# Design review: an antibody Fv against a bacterial helix-turn-helix regulator

The target was a bacterial helix-turn-helix transcriptional regulator.

Target sequence (residues cited without a prefix): MIVANTKLLKTERVKRGLSKTDLAKKLGVNHSVIVRVEQAKGTSPRTAKAICDFFNLPFEELFTIVEQPSGR

Starting Fv (H: for heavy and L: for light, each numbered sequentially): VH: QVQLQQPGTELVNPGASLKMSCKTSGYTFTKYFVHWVKQTPGQGLEWIGAILPGFDIISYSQKFKGKATLTTDTSSSTAYMQLSSLTSEDSAVYYCARANQRAMDYWGQGTSVTVSS VL: QIVLTQSPSSLAVSVGEKVTLSCKSSQSLVSPSSGQNALAWYQQKSGRSPKLLLHWASTRASGVPDRFTGSGSGTDFTLTISSVKAEDLAVYYCQQYYTMQRTFGGGTKLEIK

Backbone model:
């Protein structure tokens, strides 16, 4: 399960003057996707990559892989 | 014992494609990025891209987009790089390396690729 | 793209001398999550693959002798070899991992007189 470093992600978004809705539009995803990511819910590899590409930060900076048997 | 094994040499024709392997052992393959690095004589080290096996999170150097394609086979713990439309400029040594805490702590021995007519 | 500039491009020293190699980055390499500098140093001997010497600018990789030390922060980094041995003949590369797009310095060739 891929989980965001939520403190860093929020800081980087806010630094750029972006609301969660703004970021969702920039990434071409639903607003609820960004809300869940910033709540430390699991995310898809596609969404994680899109976020890393947008912020120009490596995966290991913004995300952690958590060993969870249940789908989150 | 962490190991990354690469074929030693590849001789290929211009215009062909080449898929080279990086067979890993001694660690959990899906836990670490595998990076690919090109080295030509006198030009040092160039980063090509990286892949996280299992999740298939892939990043490419801008220079190598469209040239290199990274894949993995998790059942055999093997990473692959395919180079397309080969020219003499692709003649180089190609390394695979494991990233741990983002630095490349284990490297393959390199595959020497020669593109000739 | 982050550019790393290494200097000198080459140097020759005697066994036992102190060597200082420079790596300068076009932007700060301070990791926003850890506060550490996202810079590695590699040693490459002729005919061999690169070997990790240091990561996070100053942390030695396993098995690396303590004569190899790293220092610096932000944009300016130094690899120091306190007393050079004949086996230290190699090219030394710095490499940033601040972004997913890794870049290497051009290398410094160390020769032994």
């Amino acid at each position: 399960m891929i989980v965001a470093n939520t403190k860093l992600l929020k800081t980087e978004r806010v630094k750029r003057g972006l609301s969660k809705t703004d970021l969702a539009k920039k990434l071409g995803v639903n607003h609820s996707v960004i809300v869940r990511v910033e709540q430390a819910k699991g995310t898809s590899p596609r969404t994680a990559k899109a976020i890393c590409d947008f912020f120009n930060l490596p995966f290991e900076e913004l995300f952690t892989i958590v060993e969870q048997p249940s789908g989150r | 014992q962490v190991q990354l094994q690469q074929p030693g040499t590849e001789l290929v024709n211009p215009g062909a494609s080449l898929k080279m392997s990086c067979k890993t052992s001694g660690y959990t393959f899906t836990k670490y990025f595998v990076h690919w690095v090109k080295q030509t004589p006198g030009q040092g080290l160039e980063w090509i891209g990286a892949i996280l096996p299992g999740f298939d999170i892939i990043s490419y150097s801008q220079k190598f987009k469209g040239k290199a394609t990274l894949t993995t086979d998790t059942s055999s713990s093997t990473a692959y790089m395919q180079l397309s439309s080969l020219t003499s400029e692709d003649s180089a040594v190609y390394y695979c390396a494991r990233a741990n805490q983002r630095a490349m702590d284990y490297w393959g021995q390199g595959t020497s690729v020669t593109v000739s007519s | 793209q982050i550019v790393l500039t290494q200097s000198p491009s080459s140097l020759a020293v005697s066994v036992g001398e102190k060597v200082t190699l420079s790596c300068k980055s076009s932007q700060s390499l301070v990791s926003p999550s850890s506060g550490q500098n996202a810079l590695a140093w590699y040693q490459q001997k002729s005919g061999r693959s690169p070997k990790l010497l240091l990561h996070w600018a100053s942390t030695r990789a396993s098995g690396v002798p303590d004569r190899f030390t790293g220092s610096g922060s932000g944009t300016d980094f130094t690899l120091t070899i306190s007393s050079v041995k004949a086996e230290d003949l190699a090219v030394y590369y710095c490499q940033q991992y601040y972004t997913m797009q890794r870049t290497f310095g051009g290398g410094t060739k160390l020769e032994i007189k």

None of these binders was made or assayed, so all structures and binding outcomes are computed predictions.

## Trial 1: H:R102->L / L:T99->S

Predicted binding after H:R102->L / L:T99->S improved. In CDR-H3, leucine gave up arginine's salt bridge to E61 and packed against P58 and E60. In CDR-L3, serine hydrogen-bonded to N56, which threonine had only grazed. Nearby, L:M100 gained a backbone-to-backbone hydrogen bond with N56, and L:R102 settled against P58. A closer fit to the target's N56–P58 loop probably outweighed the contacts lost at E61. This design became the parent sequence, the base for further edits.

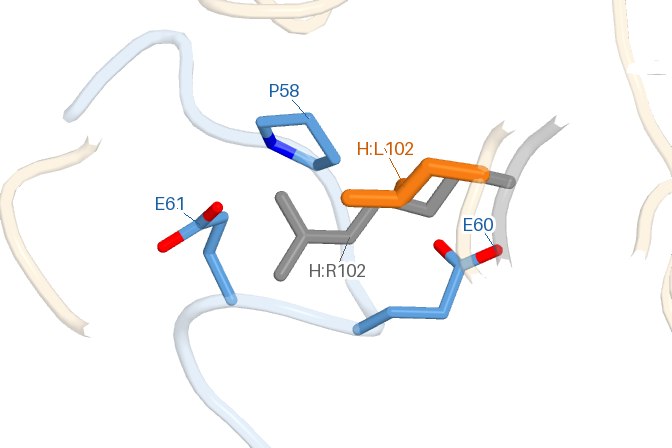
H:R102->L beside P58, E60 and E61, with the old side chain gray, the new one orange and target residues blue. Here and below, any dashes link polar atoms that lie close in one sampled model; some don't hold up in repeat predictions, and the text doesn't count them.

## Trial 2: H:D56->G / L:Y98->V

Relative to the parent sequence, H:D56->G / L:Y98->V weakened the modelled association. Position H:56, in CDR-H2, had no stable target contact with either side chain. In CDR-L3, valine brushed L57 and P58 as tyrosine had, and also N56. These contacts did not explain the loss, and the pair was discarded.

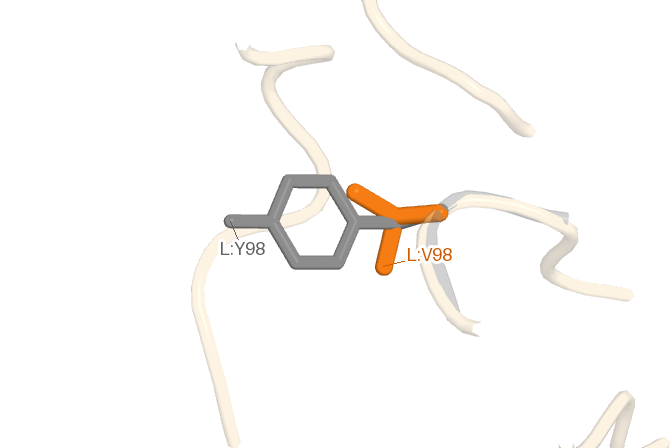
L:Y98->V, with no target residue near enough to be drawn.

## Trial 3: H:L102->Q / L:S99->T

Following H:L102->Q / L:S99->T, the target was predicted to be bound less well. Glutamine kept the contact with E60 but left P58, whose nonpolar ring probably suited leucine better. The restored threonine touched N56 without hydrogen-bonding, and L:M100 lost its backbone bond there. L:S33 regained a backbone bond to E61, but the parent sequence remained ahead.

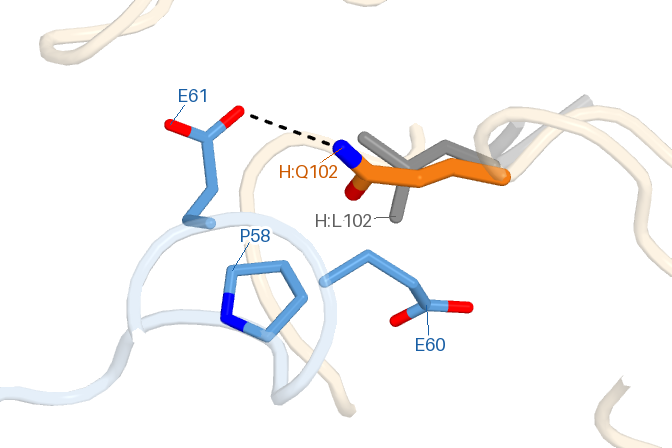
H:L102->Q with target residues P58, E60 and E61.

## Trial 4: H:L102->A / L:Y98->L

Bearing H:L102->A / L:Y98->L, the binder was expected to bind much less strongly. Alanine, apparently too short to reach P58 and E60, made no lasting contact, while L:L98 stayed as peripheral as tyrosine. The hydrogen bonds from L:S99 and L:M100 to N56 disappeared, as did the packing of L:P32 against L57. Neither edit was kept.

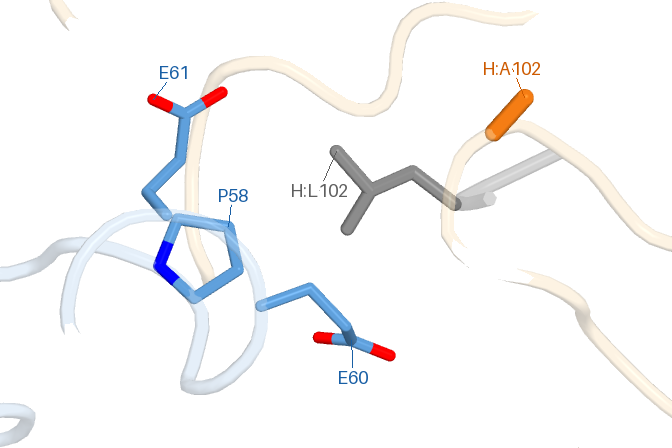
H:L102->A near P58, E60 and E61.

## Trial 5: H:L52->G / L:Y98->L

For H:L52->G / L:Y98->L, computed binding deteriorated sharply. The model could not place the binder reliably, leaving no new contacts to interpret. In the parent sequence, H:L52 of CDR-H2 had only skimmed I65, and L:Y98 was similarly marginal. Either might have supported the shape of its own loop, so both were retained.

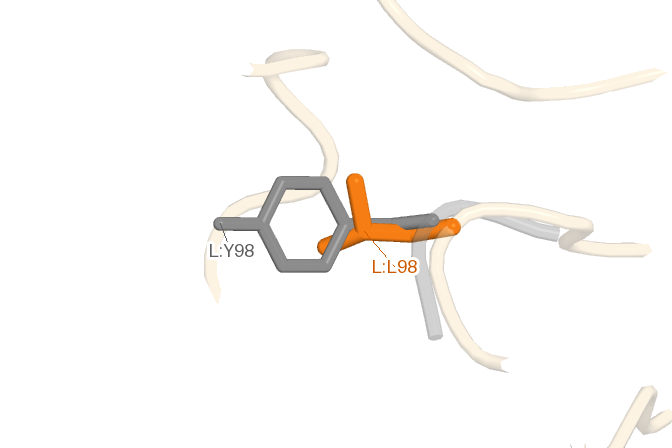
L:Y98->L, shown without target residues because none lies close enough.

## Trial 6: H:F33->E / H:I57->W

Given H:F33->E / H:I57->W, predicted binding dropped steeply, and the binding position became uncertain. H:F33 in CDR-H1 had packed against F59 and E60, and H:I57 in CDR-H2 against F59. Glutamate may have been repelled by E60, or tryptophan may have crowded F59; the trial could not separate these possibilities. The pair was rejected.

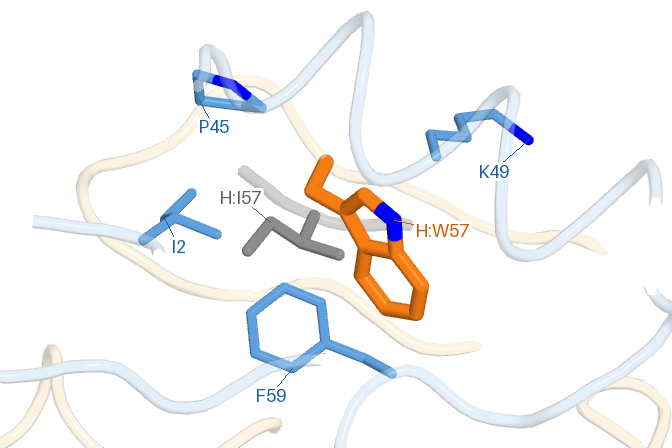
H:I57->W with I2, P45, K49 and F59 of the target.

## Trial 7: H:L102->I / L:R102->L

Modelled binding after H:L102->I / L:R102->L was greatly reduced. Isoleucine preserved the packing against P58 and E60. The light-chain leucine, however, lost both of arginine's contacts, the P58 packing and a salt bridge to E60. L:M100 also lost its N56 backbone bond and L57 contact. This pointed toward the light-chain edit without isolating it, and the parent sequence stood.

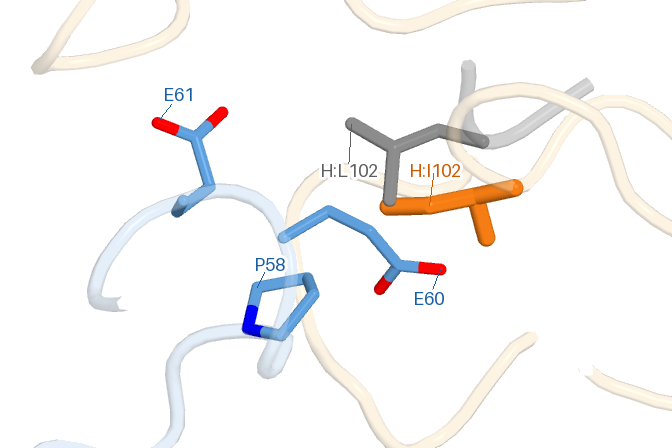
H:L102->I alongside P58, E60 and E61.

## Trial 8: L:S31->G / L:Y98->K

Compared with the parent sequence, L:S31->G / L:Y98->K weakened the predicted association. Glycine removed the CDR-L1 hydroxyl that had hydrogen-bonded to E61, and L:S33 lost its bond to the same glutamate. Lysine remained at the fringe of L57 and P58. Depriving E61 of two partners was a plausible cause, and both edits were dropped.

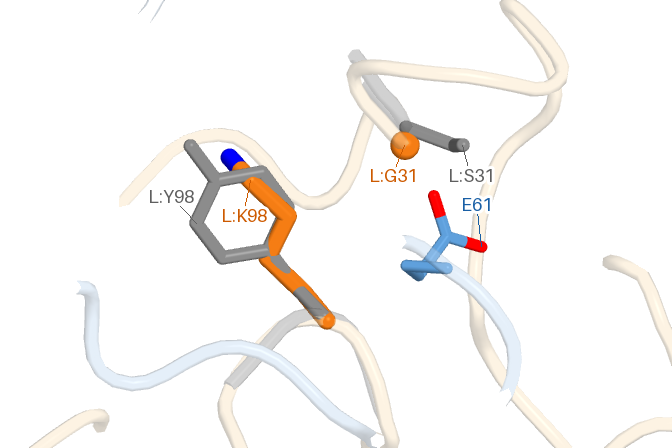
L:Y98->K / L:S31->G, with target residue E61.

## Trial 9: L:S33->Y / L:Y97->K

Following L:S33->Y / L:Y97->K, binding was expected to be far poorer, and no dependable model of the complex emerged. L:S33 had hydrogen-bonded to E61, whereas L:Y97 in CDR-L3 had hardly reached P58. A rigid ring beside E61 or a new charge within CDR-L3 could have disturbed the fit. Neither edit went forward.

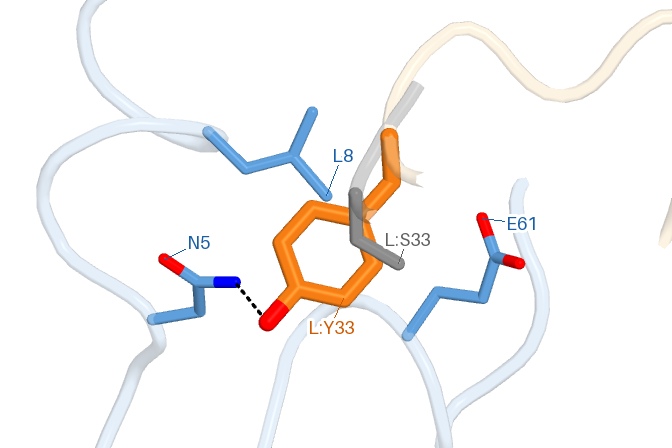
L:S33->Y near N5, L8 and E61.

## Trial 10: H:F55->L / L:R102->K

Bearing H:F55->L / L:R102->K, the binder had roughly unchanged predicted strength. In CDR-H2, leucine kept phenylalanine's packing against the strand residues I2 and I65 and added P45. Lysine preserved the positive charge but lost the E60 salt bridge and only grazed P58, while L:M100 left L57. A gain and a loss may have cancelled, or both edits may have mattered little. The parent sequence was kept.

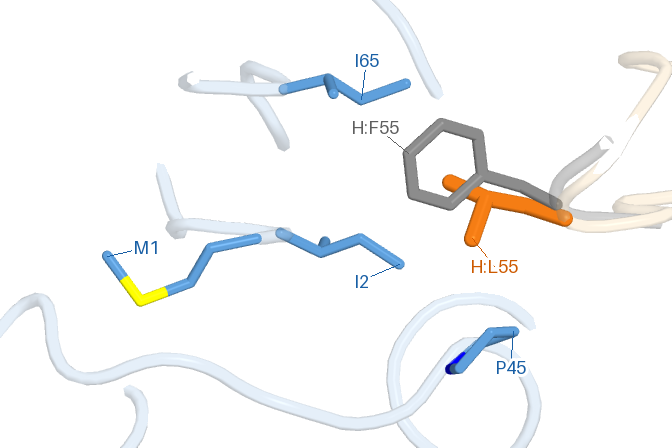
H:F55->L among M1, I2, P45 and I65.

## Trial 11: H:F33->W / L:Y98->H

For H:F33->W / L:Y98->H, modelled binding deteriorated. Tryptophan retained the F59 and E60 packing and added a hydrogen bond to E60, while histidine made only glancing contacts. CDR-H2 gained contacts with F59 and K49, but L:M100 moved toward P58 and lost D53 and N56, including the backbone bond. The heavy-chain gains may have come at the expense of CDR-L3, and the pair was set aside.

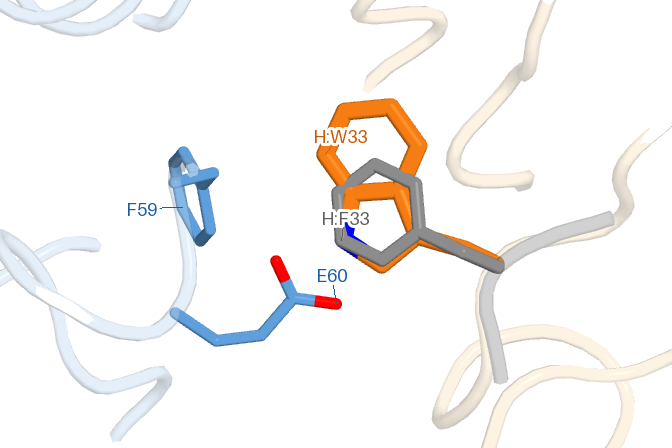
H:F33->W against F59 and E60.

## Trial 12: H:L52->I / L:S99->L

Given H:L52->I / L:S99->L, computed binding fell markedly. Isoleucine packed more fully against I65, and H:L102 reached E61. However, L:L99 could only rest against N56, having no hydroxyl to bond with it, and the salt bridge from L:R102 to E60 was lost. The added packing apparently did not repay these polar losses, so the parent sequence stayed.

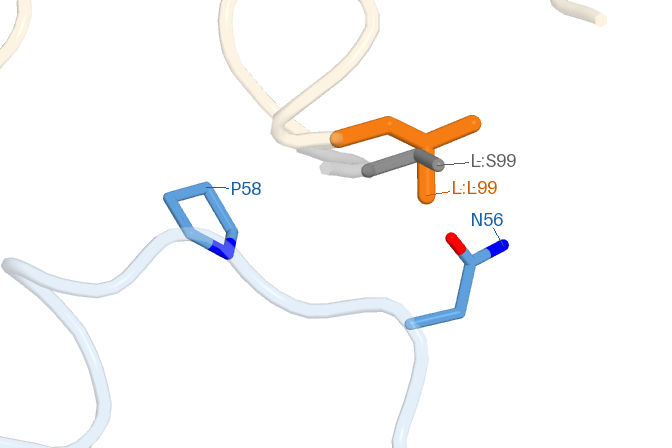
L:S99->L beside N56 and P58.

## Trial 13: H:F33->Y / H:I58->V

Predicted binding after H:F33->Y / H:I58->V was much reduced. Tyrosine packed against F59 and E60 as before, and in CDR-H2 valine made a backbone hydrogen bond to K49, which isoleucine had scarcely contacted. Yet the light chain lost both the L:M100 backbone bond to N56 and the L:R102 salt bridge to E60. As with tryptophan, a larger side chain at H:33 may have shifted the binder. Both edits were abandoned.

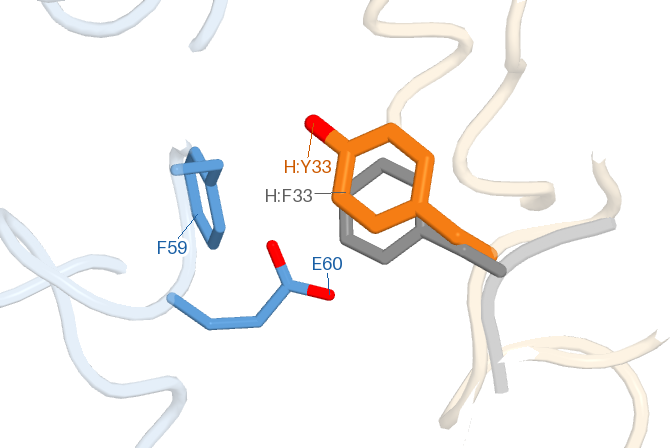
H:F33->Y with F59 and E60 of the target.

## Trial 14: L:Y97->S / L:S99->P

Relative to the parent sequence, L:Y97->S / L:S99->P greatly weakened the modelled association. L:S97 remained marginal to P58, while proline touched N56 without serine's hydrogen bond. The neighbours rearranged: L:Y98 and L:M100 gained packing on L57 and P58 respectively, but L:M100 lost packing on D53 and N56, and L:R102 left P58. A reshaped CDR-L3 was a likely explanation, and the pair was not retained.

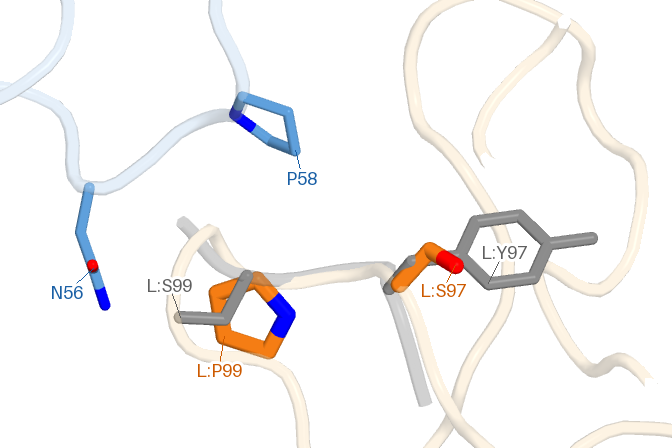
L:S99->P / L:Y97->S near N56 and P58.

## Trial 15: H:L102->N / L:R102->Q

Following H:L102->N / L:R102->Q, the target was predicted to be bound far less well. Asparagine only brushed P58 and E60, and glutamine held neither of arginine's contacts with them. The L:M100 backbone bond to N56 vanished too. Neutral amides seemingly replaced neither the nonpolar packing nor the charge pairing, and the parent sequence was unchanged.

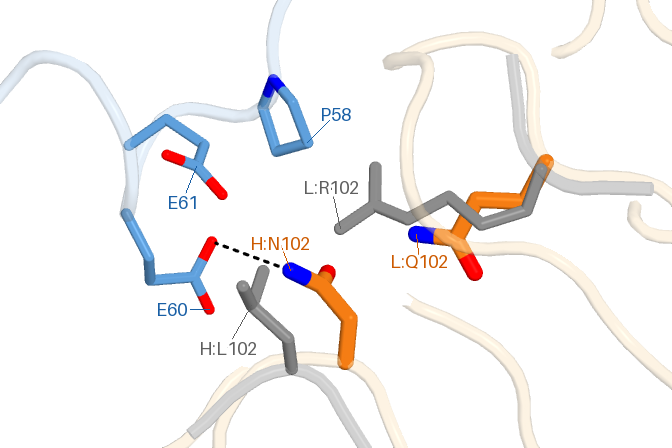
H:L102->N / L:R102->Q around P58, E60 and E61.

## Trial 16: L:S33->R / L:M100->S

Bearing L:S33->R / L:M100->S, the binder was predicted to bind more strongly. Arginine replaced serine's hydrogen bond to E61 with a salt bridge and packing. L:S100 gave up methionine's contact with D53 but kept L57 and the N56 backbone bond, and added a second hydrogen bond to N56. H:L102 also reached E61. Each edit plausibly suited its polar partner, though neither was tried alone. Both entered the parent sequence.

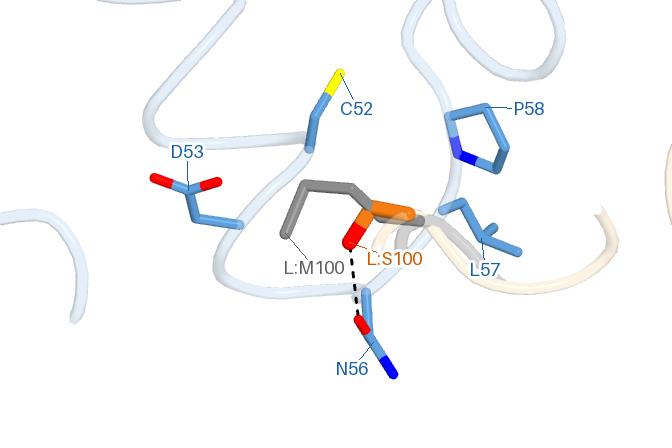
L:M100->S with C52, D53, N56, L57 and P58.

## Trial 17: H:F55->L / H:I58->D

For H:F55->L / H:I58->D, computed binding improved over the new parent sequence. Leucine again added P45 to the I2 and I65 contacts. Aspartate turned a glancing contact with the helical K49 into a salt bridge and a backbone hydrogen bond. Valine had made that backbone bond in a much poorer design, so the charge pairing may have mattered more, although leucine's share was unresolved. Both edits were kept.

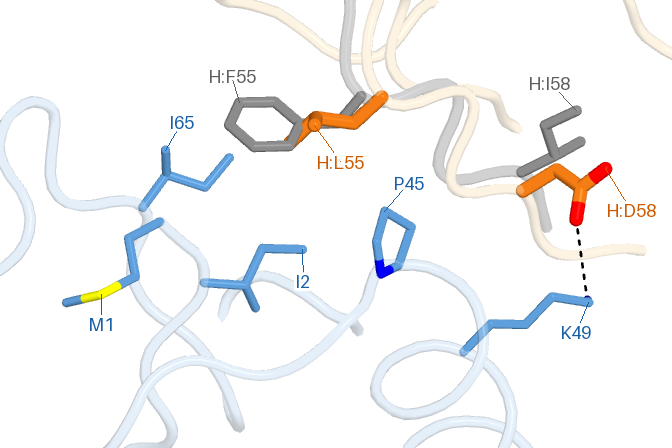
H:F55->L / H:I58->D with M1, I2, P45, K49 and I65.

## The resulting design and the target's preferences

The best design came from trial 17 and carried H:F55->L / H:I58->D / H:R102->L / L:S33->R / L:T99->S / L:M100->S. It was predicted to bind far better than the starting Fv, with a confidently modelled interface.

Final sequence: VH: QVQLQQPGTELVNPGASLKMSCKTSGYTFTKYFVHWVKQTPGQGLEWIGAILPGLDIDSYSQKFKGKATLTTDTSSSTAYMQLSSLTSEDSAVYYCARANQLAMDYWGQGTSVTVSS VL: QIVLTQSPSSLAVSVGEKVTLSCKSSQSLVSPRSGQNALAWYQQKSGRSPKLLLHWASTRASGVPDRFTGSGSGTDFTLTISSVKAEDLAVYYCQQYYSSQRTFGGGTKLEIK

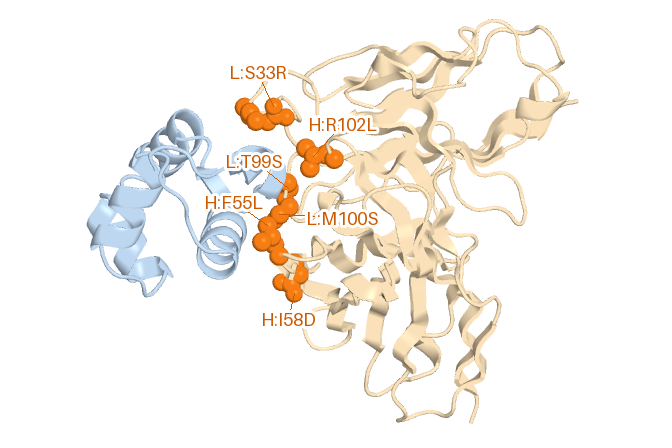
The whole final complex, with the target pale blue, the binder pale orange and side chains differing from the start as orange spheres.

The predictions favored an interface centred on N56 through E61, though edits always came in pairs, so single-position preferences remained inferences. Serines at L:99 and L:100 supplied hydrogen bonds to N56, and L:P32 packed against L8 and L57. The charged target residues were best served by opposite charges: L:R102 for E60, L:R33 alongside L:S31 for E61, and H:D58 for K49. Nonpolar side chains covered the rest, with H:L102 over P58 and E60, H:F33 and H:I57 against F59, and H:L55 across I2, P45 and I65.

The predictions disfavored short or polar residues at H:102, neutral residues at L:102, replacements for H:F33, and side chains at L:99 that did not hydrogen-bond to N56. Every design that changed L:Y97, L:Y98 or H:L52 also fared worse, despite their slight target contact. Above all, the predictions favored preserving the backbone bond between L:100 and N56, since every trial in which it was seen to break gave weaker modelled binding.